User: How can a nanobody grip a surface that mixes positive, negative and oily side chains across helix, strand and loop? The target is a WYL domain-containing protein from Methanomicrobiaceae.

Target: MHSKICDAIKTKNQIKIIYDGQTRIINPHLIGIHHKSGKKTLRAYQVGGHSNSGKIPDWRMYSIDKISSVSHLDNSFEINQGYNPNDSHMSSIICRV

Starting nanobody: QVQLVESGGGVVQAGGSLRLSCAASGSSFRILKMAWYRQAPGNVRRLVAAIWASDGETNYEDSVRGRFTISRDNAENTVSLQMNSLKPEDTAIYYCNVKYLLDGSFPGLESWGQGTQVTVSS

Predicted starting complex, target first:
Amino acid sequence: MHSKICDAIKTKNQIKIIYDGQTRIINPHLIGIHHKSGKKTLRAYQVGGHSNSGKIPDWRMYSIDKISSVSHLDNSFEINQGYNPNDSHMSSIICRV
Amino acid sequence: QVQLVESGGGVVQAGGSLRLSCAASGSSFRILKMAWYRQAPGNVRRLVAAIWASDGETNYEDSVRGRFTISRDNAENTVSLQMNSLKPEDTAIYYCNVKYLLDGSFPGLESWGQGTQVTVSS
Repeated sequence: MHSKICDAIKTKNQIKIIYDGQTRIINPHLIGIHHKSGKKTLRAYQVGGHSNSGKIPDWRMYSIDKISSVSHLDNSFEINQGYNPNDSHMSSIICRV
Repeated sequence: QVQLVESGGGVVQAGGSLRLSCAASGSSFRILKMAWYRQAPGNVRRLVAAIWASDGETNYEDSVRGRFTISRDNAENTVSLQMNSLKPEDTAIYYCNVKYLLDGSFPGLESWGQGTQVTVSS
């Protein structure tokens, strides 16, 4: 699961994920180990799909455990404004843009 | 840096077929994604087809879906584009594009081929 997402991070391609049963279209930027939960966590800029808050586009964290599918999309992205490559919520970095 | 060698372009009649090939070479690299782009005179370069190395997932431009097939030979680090039922509007310079890792390094890198001309006559 996370290796497919990491490939999209490194190529800077958008992906579609199913997260808690809902479709999200995202620009994946970073995978790390969350400093509180110890779980693999994805930092991404959501540009489409479902959002409980309704605020799109916006930065999100996704627990990799809750991602049920990943599809690569044709669209490339540029690094979104507000990205922190030394994400303070992560105790370690697995991959990033 | 990964070097790309393209081949297979040429002149063909409408309804004909061509097969493009692109071989990637270099030291200590791993392919992430291979793609073909094309550029017609006066237009921007546009994606034609892409294939992901990890799972073979493919993407196609709508106008070529069902006529073109992208494929990859992992052993040879070669990507091919089989182009069937060619039309005059397929006339363009076709470019191979590769995204890869060098020595397992981050970040990902990109190389482009020099382009190969495809001309479809009516």

Reply: It has to match charge and shape together. The structures and outcomes here are computed, so real binding may differ. Numbering is sequential along each chain, and each candidate is compared with its parent, the best design so far.

User: With serine in place of Glu57 and tyrosine in place of Phe106, is the nanobody predicted to be less sticky?

Reply: Yes, less sticky. Neither it nor the starting design has a reliable pose, so contacts cannot explain why.

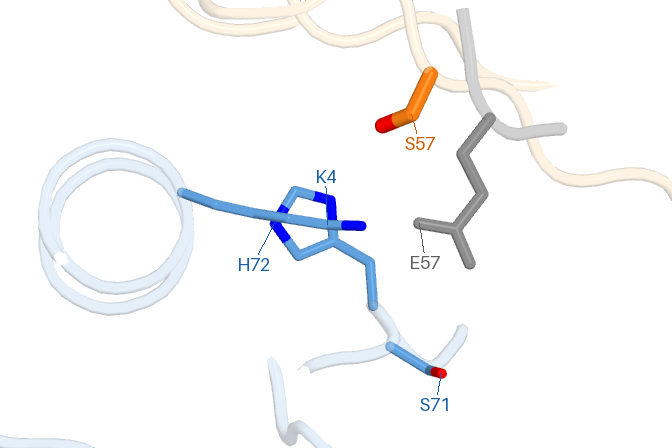
Serine replacing Glu57 near target Lys4, Ser71 and His72, with old side chains gray, new ones orange and target residues blue. The close-ups each come from a single predicted structure, whose polar contacts are dashed; the text goes by what most predictions agree on, which may be fewer bonds.

User: Do histidine in place of Lys99 and leucine in place of Pro107 do anything to predicted binding?

Reply: Yes, they strengthen it, and this becomes the parent. A credible pose appears, with CDR3's His99 against target Thr11 and Leu107 grazing target Lys10. Removing a positive charge near that lysine may help, though neither mutation is tested alone.

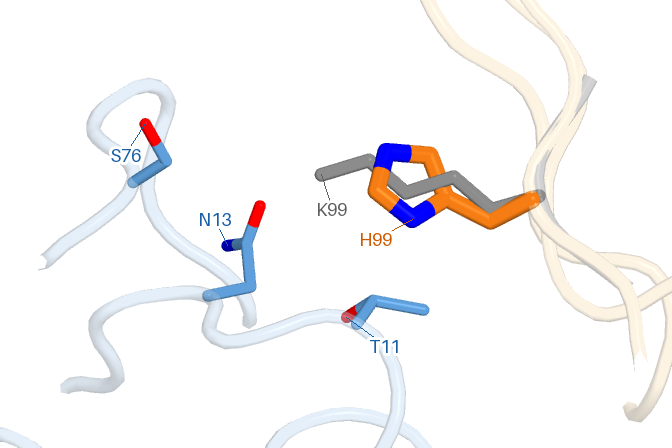
Histidine replacing Lys99, with target Thr11, Asn13 and Ser76.

User: With tyrosine in place of Ser54 and leucine in place of Glu57, do we lose predicted affinity?

Reply: Yes, it falls sharply, and the pose becomes uncertain. In the parent's CDR2, Ser54 hydrogen-bonds to target Asp7, while Glu57 forms a salt bridge with target Lys4 and a hydrogen bond with target His72. Leucine can make neither of those Glu57 bonds.

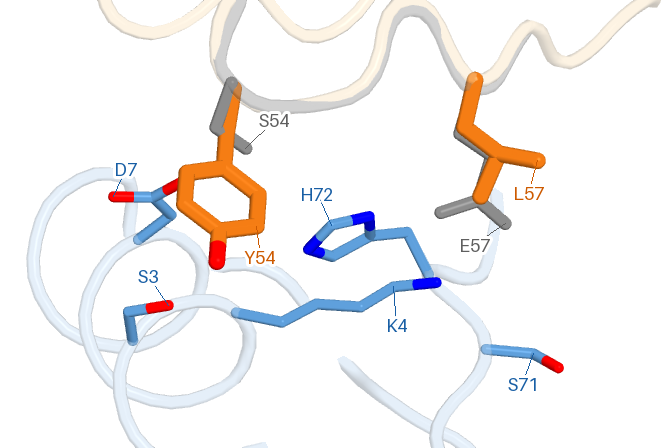
Tyr54 and Leu57 laid onto the parent's pose, with target Ser3, Lys4, Asp7, Ser71 and His72.

User: Is leucine in place of His99, with aspartate in place of Phe106, a predicted downgrade?

Reply: Yes, a large one, with no dependable pose. His99 rests on target Thr11 in the parent, and Phe106 hydrogen-bonds to target Lys10 through its backbone. Either mutation might unsettle CDR3.

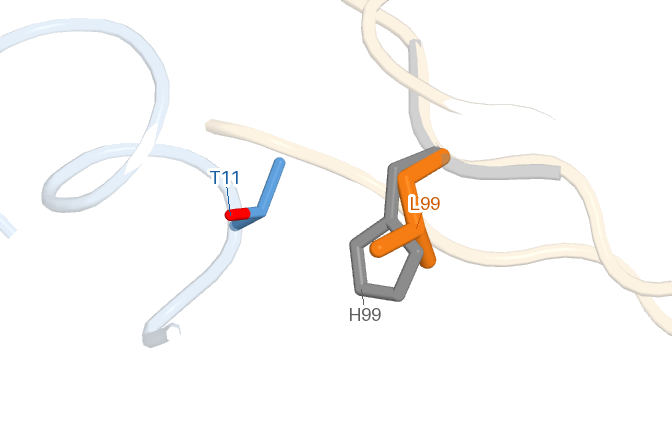
Leucine replacing His99, laid onto the parent's pose beside target Thr11.

User: How do arginine in place of Asn59 and tyrosine in place of Phe106 look for predicted binding?

Reply: Very poor; binding deteriorates and the placement is unclear. Asn59 in CDR2 hydrogen-bonds to the backbone of target His72, where arginine may be too long. Tyrosine's added hydroxyl could also contribute.

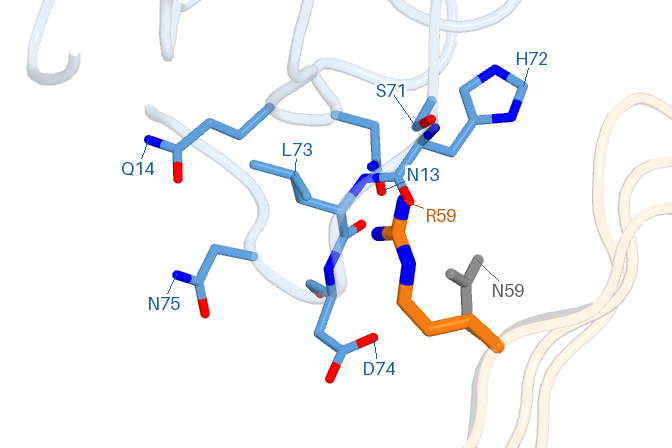
Arginine replacing Asn59, laid onto the parent's pose near target Asn13, His72 and Asp74.

User: True or false: phenylalanine in place of Trp52, with glutamine in place of His99, strengthens predicted binding.

Reply: False; it gets much weaker, without a trustworthy pose. The parent's Trp52 in CDR2 spans target Asp7, Thr11, Asn13 and His72. A smaller ring may cover less of that patch, though its neighbour on Thr11, His99, changes too.

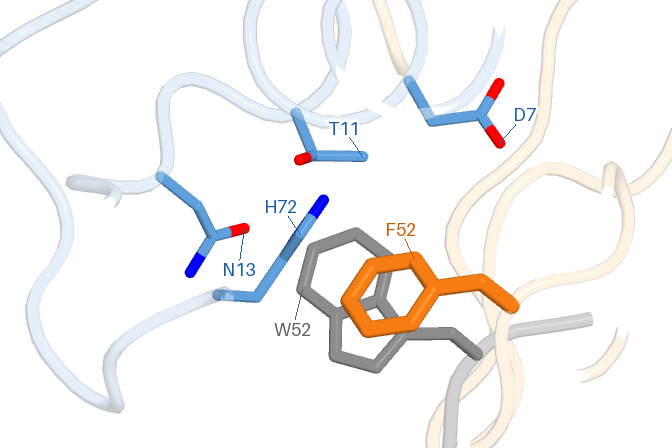
Phenylalanine replacing Trp52, with target Asp7, Thr11, Asn13 and His72.

User: Does arginine in place of both Leu32 and Asn59 make the modelled nanobody less sticky?

Reply: Yes, far less, and no firm pose emerges. Leu32 in CDR1 lies against target Thr11, so arginine would bring positive charge near target Lys10. Asn59's hydrogen bond is also at stake.

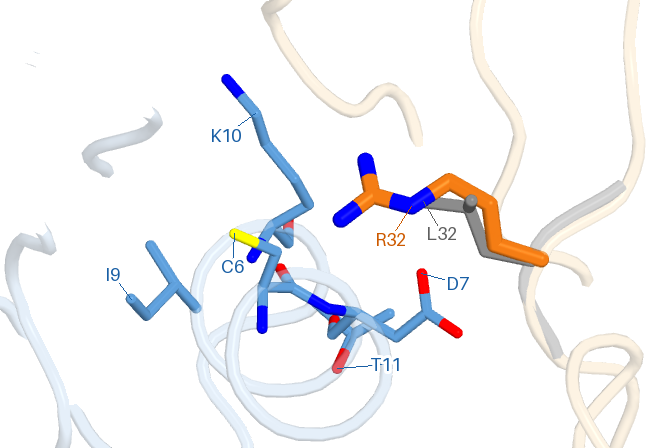
Arginine replacing Leu32, laid onto the parent's pose near target Asp7, Lys10 and Thr11.

User: Do threonine in place of Trp52 and phenylalanine in place of Leu107 affect predicted binding?

Reply: Yes, they weaken it greatly, leaving the pose unresolved. Leu107 only brushes target Lys10, so losing tryptophan's broad surface is the likelier cause, though unproven.

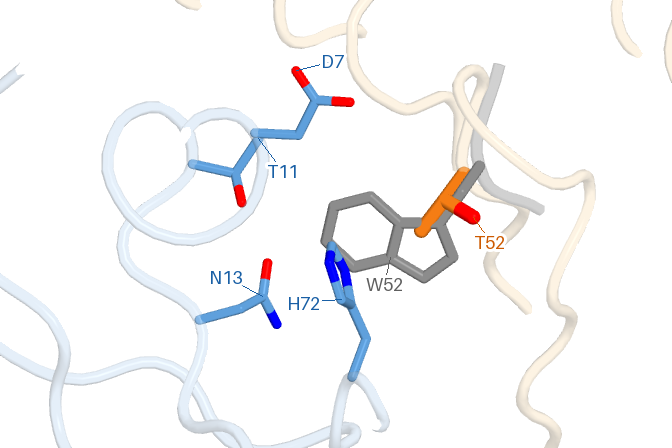
Threonine replacing Trp52, with target Asp7, Thr11, Asn13 and His72.

User: Do isoleucine in place of Asp55 and phenylalanine in place of Leu101 cost predicted affinity?

Reply: Yes, a great deal, and the docking becomes unreliable. Isoleucine cannot reproduce the salt bridge from CDR2's Asp55 to target Lys4. Leu101 in CDR3 scarcely meets target Lys10, and phenylalanine offers it no opposite charge.

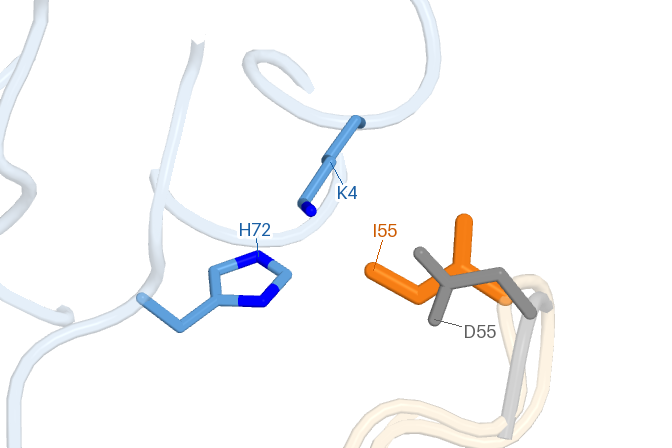
Isoleucine replacing Asp55, laid onto the parent's pose near target Lys4 and His72.

User: Should isoleucine in place of Ser54, with arginine in place of Asn59, count as a predicted downgrade?

Reply: Yes, a downgrade, again without a clear pose. Both original residues hydrogen-bond to the target, at Asp7 and His72 respectively. Arg59 keeps appearing in weaker candidates, but always with another mutation.

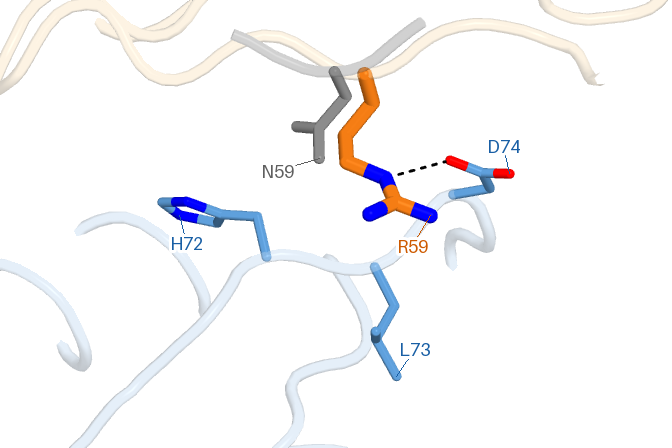
Arginine replacing Asn59, with target His72, Leu73 and Asp74.

User: What is the predicted outlook for aspartate in place of Leu101 and valine in place of Phe106?

Reply: Very promising: binding improves greatly, and both carry forward. Asp101 turns a glancing contact with target Lys10 into a salt bridge. Val106 trades phenylalanine's backbone bond to Lys10 for packing on target Ile94 and Cys95 and a backbone-to-backbone hydrogen bond with target Arg96. Valine's branched shape plausibly suits that strand.

The nanobody's Leu32 and Lys33 also gain packing on target Lys10 and Thr11 respectively. The gain comes despite Ser54 losing its hydrogen bond and the nanobody's Arg30 approaching the like-charged Lys10.

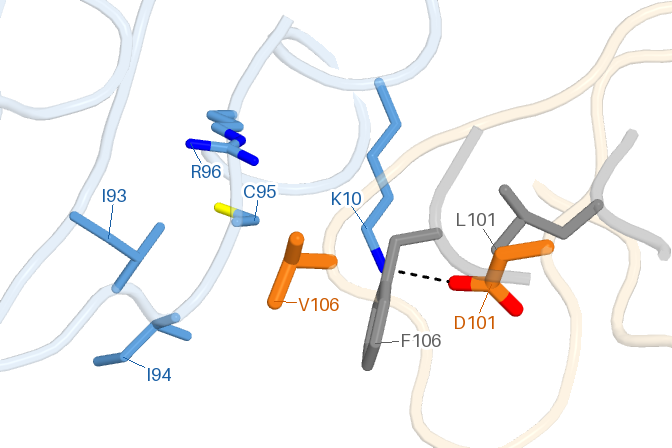
Asp101 and Val106 replacing leucine and phenylalanine, with target Lys10 and Ile93 through Arg96.

User: True or false: threonine in place of Asn59, with tryptophan in place of Val106, improves predicted binding.

Reply: False; it gets much weaker. Thr59 keeps a hydrogen bond to target Asp74 but loses the one to target His72. Trp106, perhaps too bulky, merely skims target Lys10, Ile94 and Arg96, without the backbone bond. The nanobody's Lys33 and Leu107 lose packing too.

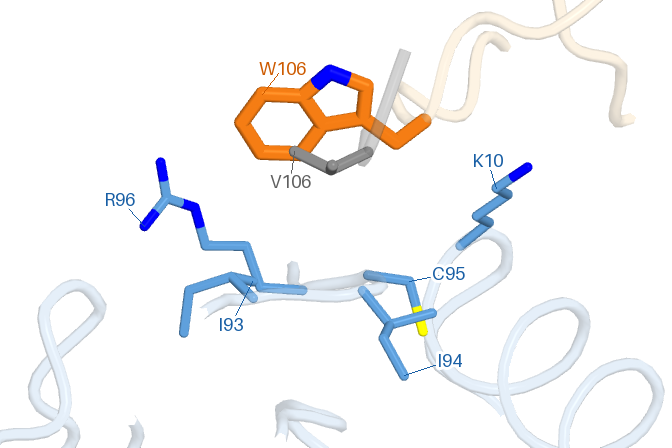
Tryptophan replacing Val106, with target Lys10 and Ile93 through Arg96.

User: With alanine in place of Asp103 and serine in place of Val106, is the nanobody expected to be less sticky?

Reply: Yes, less sticky. Position 103 has no lasting target contact either way. Ser106 loses valine's hold on the strand, probably being too small and polar. Nearby, Ser105 loses its backbone bond to target Lys10 and Leu107 leaves target Arg96, while CDR2 gains some packing.

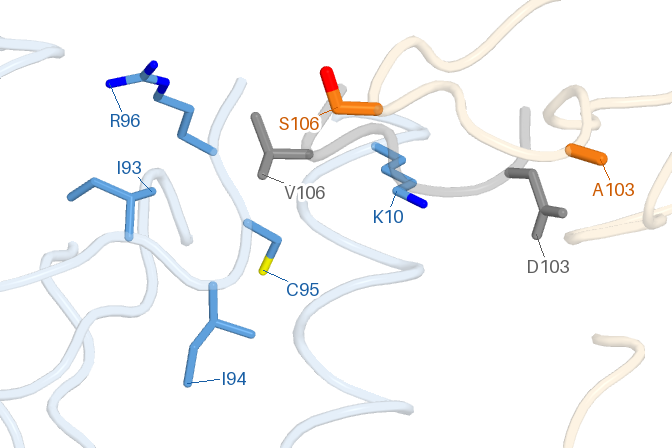
Ala103 and Ser106 replacing aspartate and valine, with target Lys10 and Ile93 through Arg96.

User: Do alanine in place of Asp103 and glutamate in place of Leu109 change predicted binding?

Reply: Yes, they strengthen it, giving a new parent. Neither CDR3 position steadily touches the target before or after, so contacts do not explain it. The result does point to Ser106 as the previous candidate's problem.

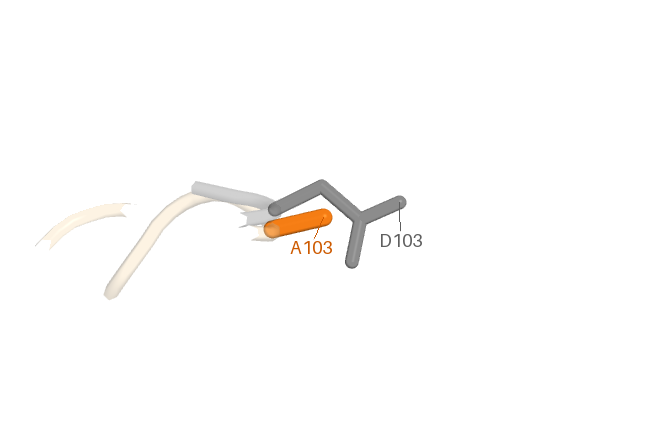
Alanine replacing Asp103, with no target residue close enough to draw.

User: If we put arginine in place of Ser105 and glutamate in place of Gly108, does predicted affinity drop?

Reply: Yes, steeply, and the pose is no longer credible. In the parent, Ser105's backbone bonds to target Lys10, which Gly108 lightly touches. Arginine might repel that lysine, or the loop might need glycine's flexibility.

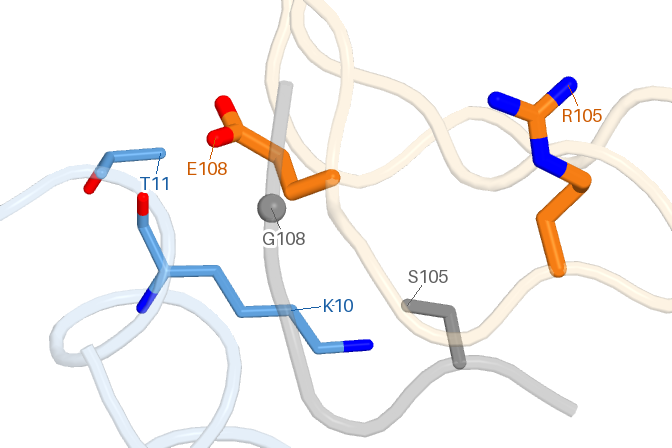
Arg105 and Glu108 replacing serine and glycine, with target Lys10 and Thr11.

User: Is arginine in place of Ser54, with glutamate in place of Asp55, a predicted downgrade?

Reply: No, an upgrade, and the new parent. Where serine hardly reaches target Asp7, Arg54 forms a salt bridge and lies against target Ser3 and Lys4. Glu55 retains the Lys4 salt bridge and adds packing. Longer reach seems useful on this helix, even though Trp52 loses contact with target Ala8 and Glu57 its hydrogen bond to target His72.

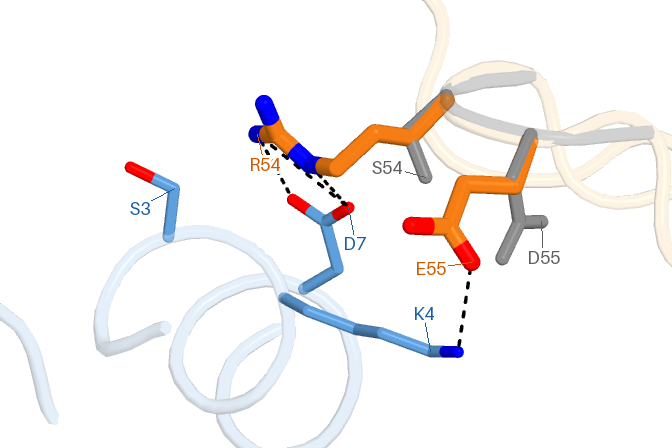
Arg54 and Glu55 replacing serine and aspartate, with target Ser3, Lys4 and Asp7.

User: How do lysine in place of Arg54 and tyrosine in place of Asn59 look in the prediction?

Reply: Poor; binding deteriorates. Lys54 touches target Ser3 but loses the Asp7 salt bridge and Lys4 packing, suggesting that charge alone is insufficient. Tyr59 still rests on target Asp74, without asparagine's hydrogen bond.

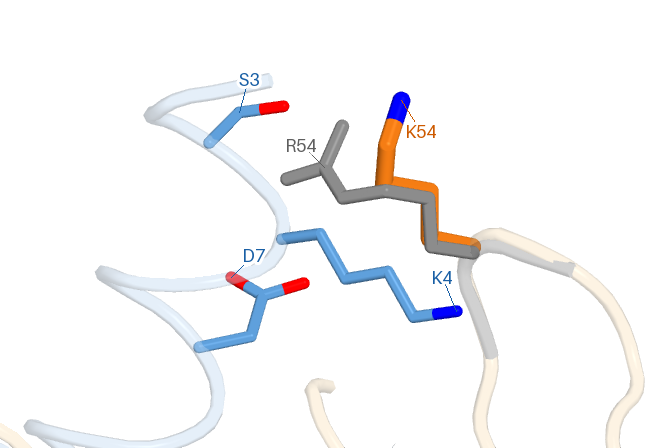
Lysine replacing Arg54, with target Ser3, Lys4 and Asp7.

User: True or false: serine in place of Arg54, with glutamine in place of His99, strengthens predicted binding.

Reply: False; it gets weaker. Gln99 keeps histidine's packing on target Thr11, while Ser54 only grazes target Asp7, so losing arginine is the likelier cause. New bonds from the nanobody's Arg30 to target Asp7 and Glu57 to target His72 apparently do not compensate.

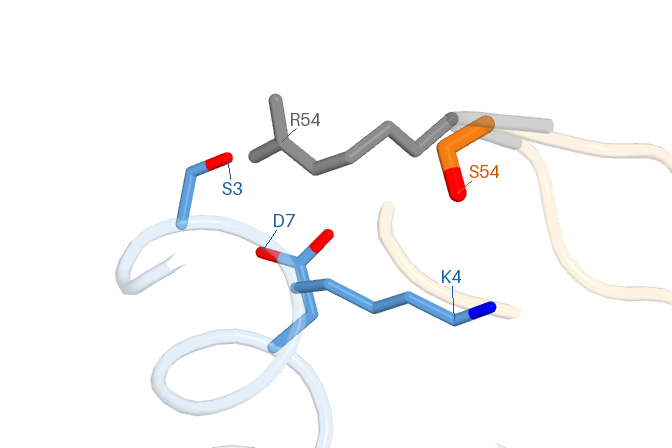
Serine replacing Arg54, with target Ser3, Lys4 and Asp7.

User: Which design comes out best?

Reply: The one carrying Arg54, Glu55, His99, Asp101, Ala103, Val106, Leu107 and Glu109. It has a confidently modelled interface and is predicted to bind far better than the start.

Final sequence: QVQLVESGGGVVQAGGSLRLSCAASGSSFRILKMAWYRQAPGNVRRLVAAIWAREGETNYEDSVRGRFTISRDNAENTVSLQMNSLKPEDTAIYYCNVHYDLAGSVLGEESWGQGTQVTVSS

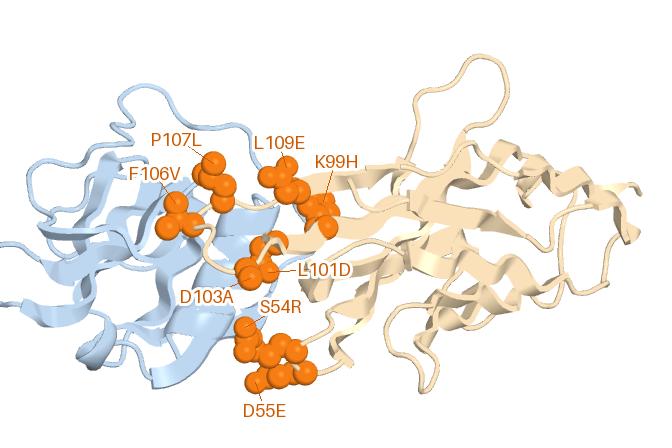
The final complex, with the target pale blue, the nanobody pale orange and side chains that differ from the start as orange spheres.

User: What does this target want from a binder?

Reply: The predictions favor opposite charges along its helix: the nanobody's Arg54 for target Asp7, Glu55 and Glu57 for target Lys4, and Asp101 for target Lys10. They favor a broad aromatic at Trp52, with Leu32 and His99 joining it around target Thr11, and a compact hydrogen-bonding Asn59 beside target Asp74. On the target's Ile94 to Arg96 strand, they favor a small, branched, oily Val106 bonding through its backbone, with Leu107 alongside.

They disfavor shrinking Trp52, swapping the CDR2 acids for oily residues, putting bulky or polar side chains at 106, and placing arginine at 32, 59 or 105. Since every candidate pairs two mutations, each single-position preference remains an inference.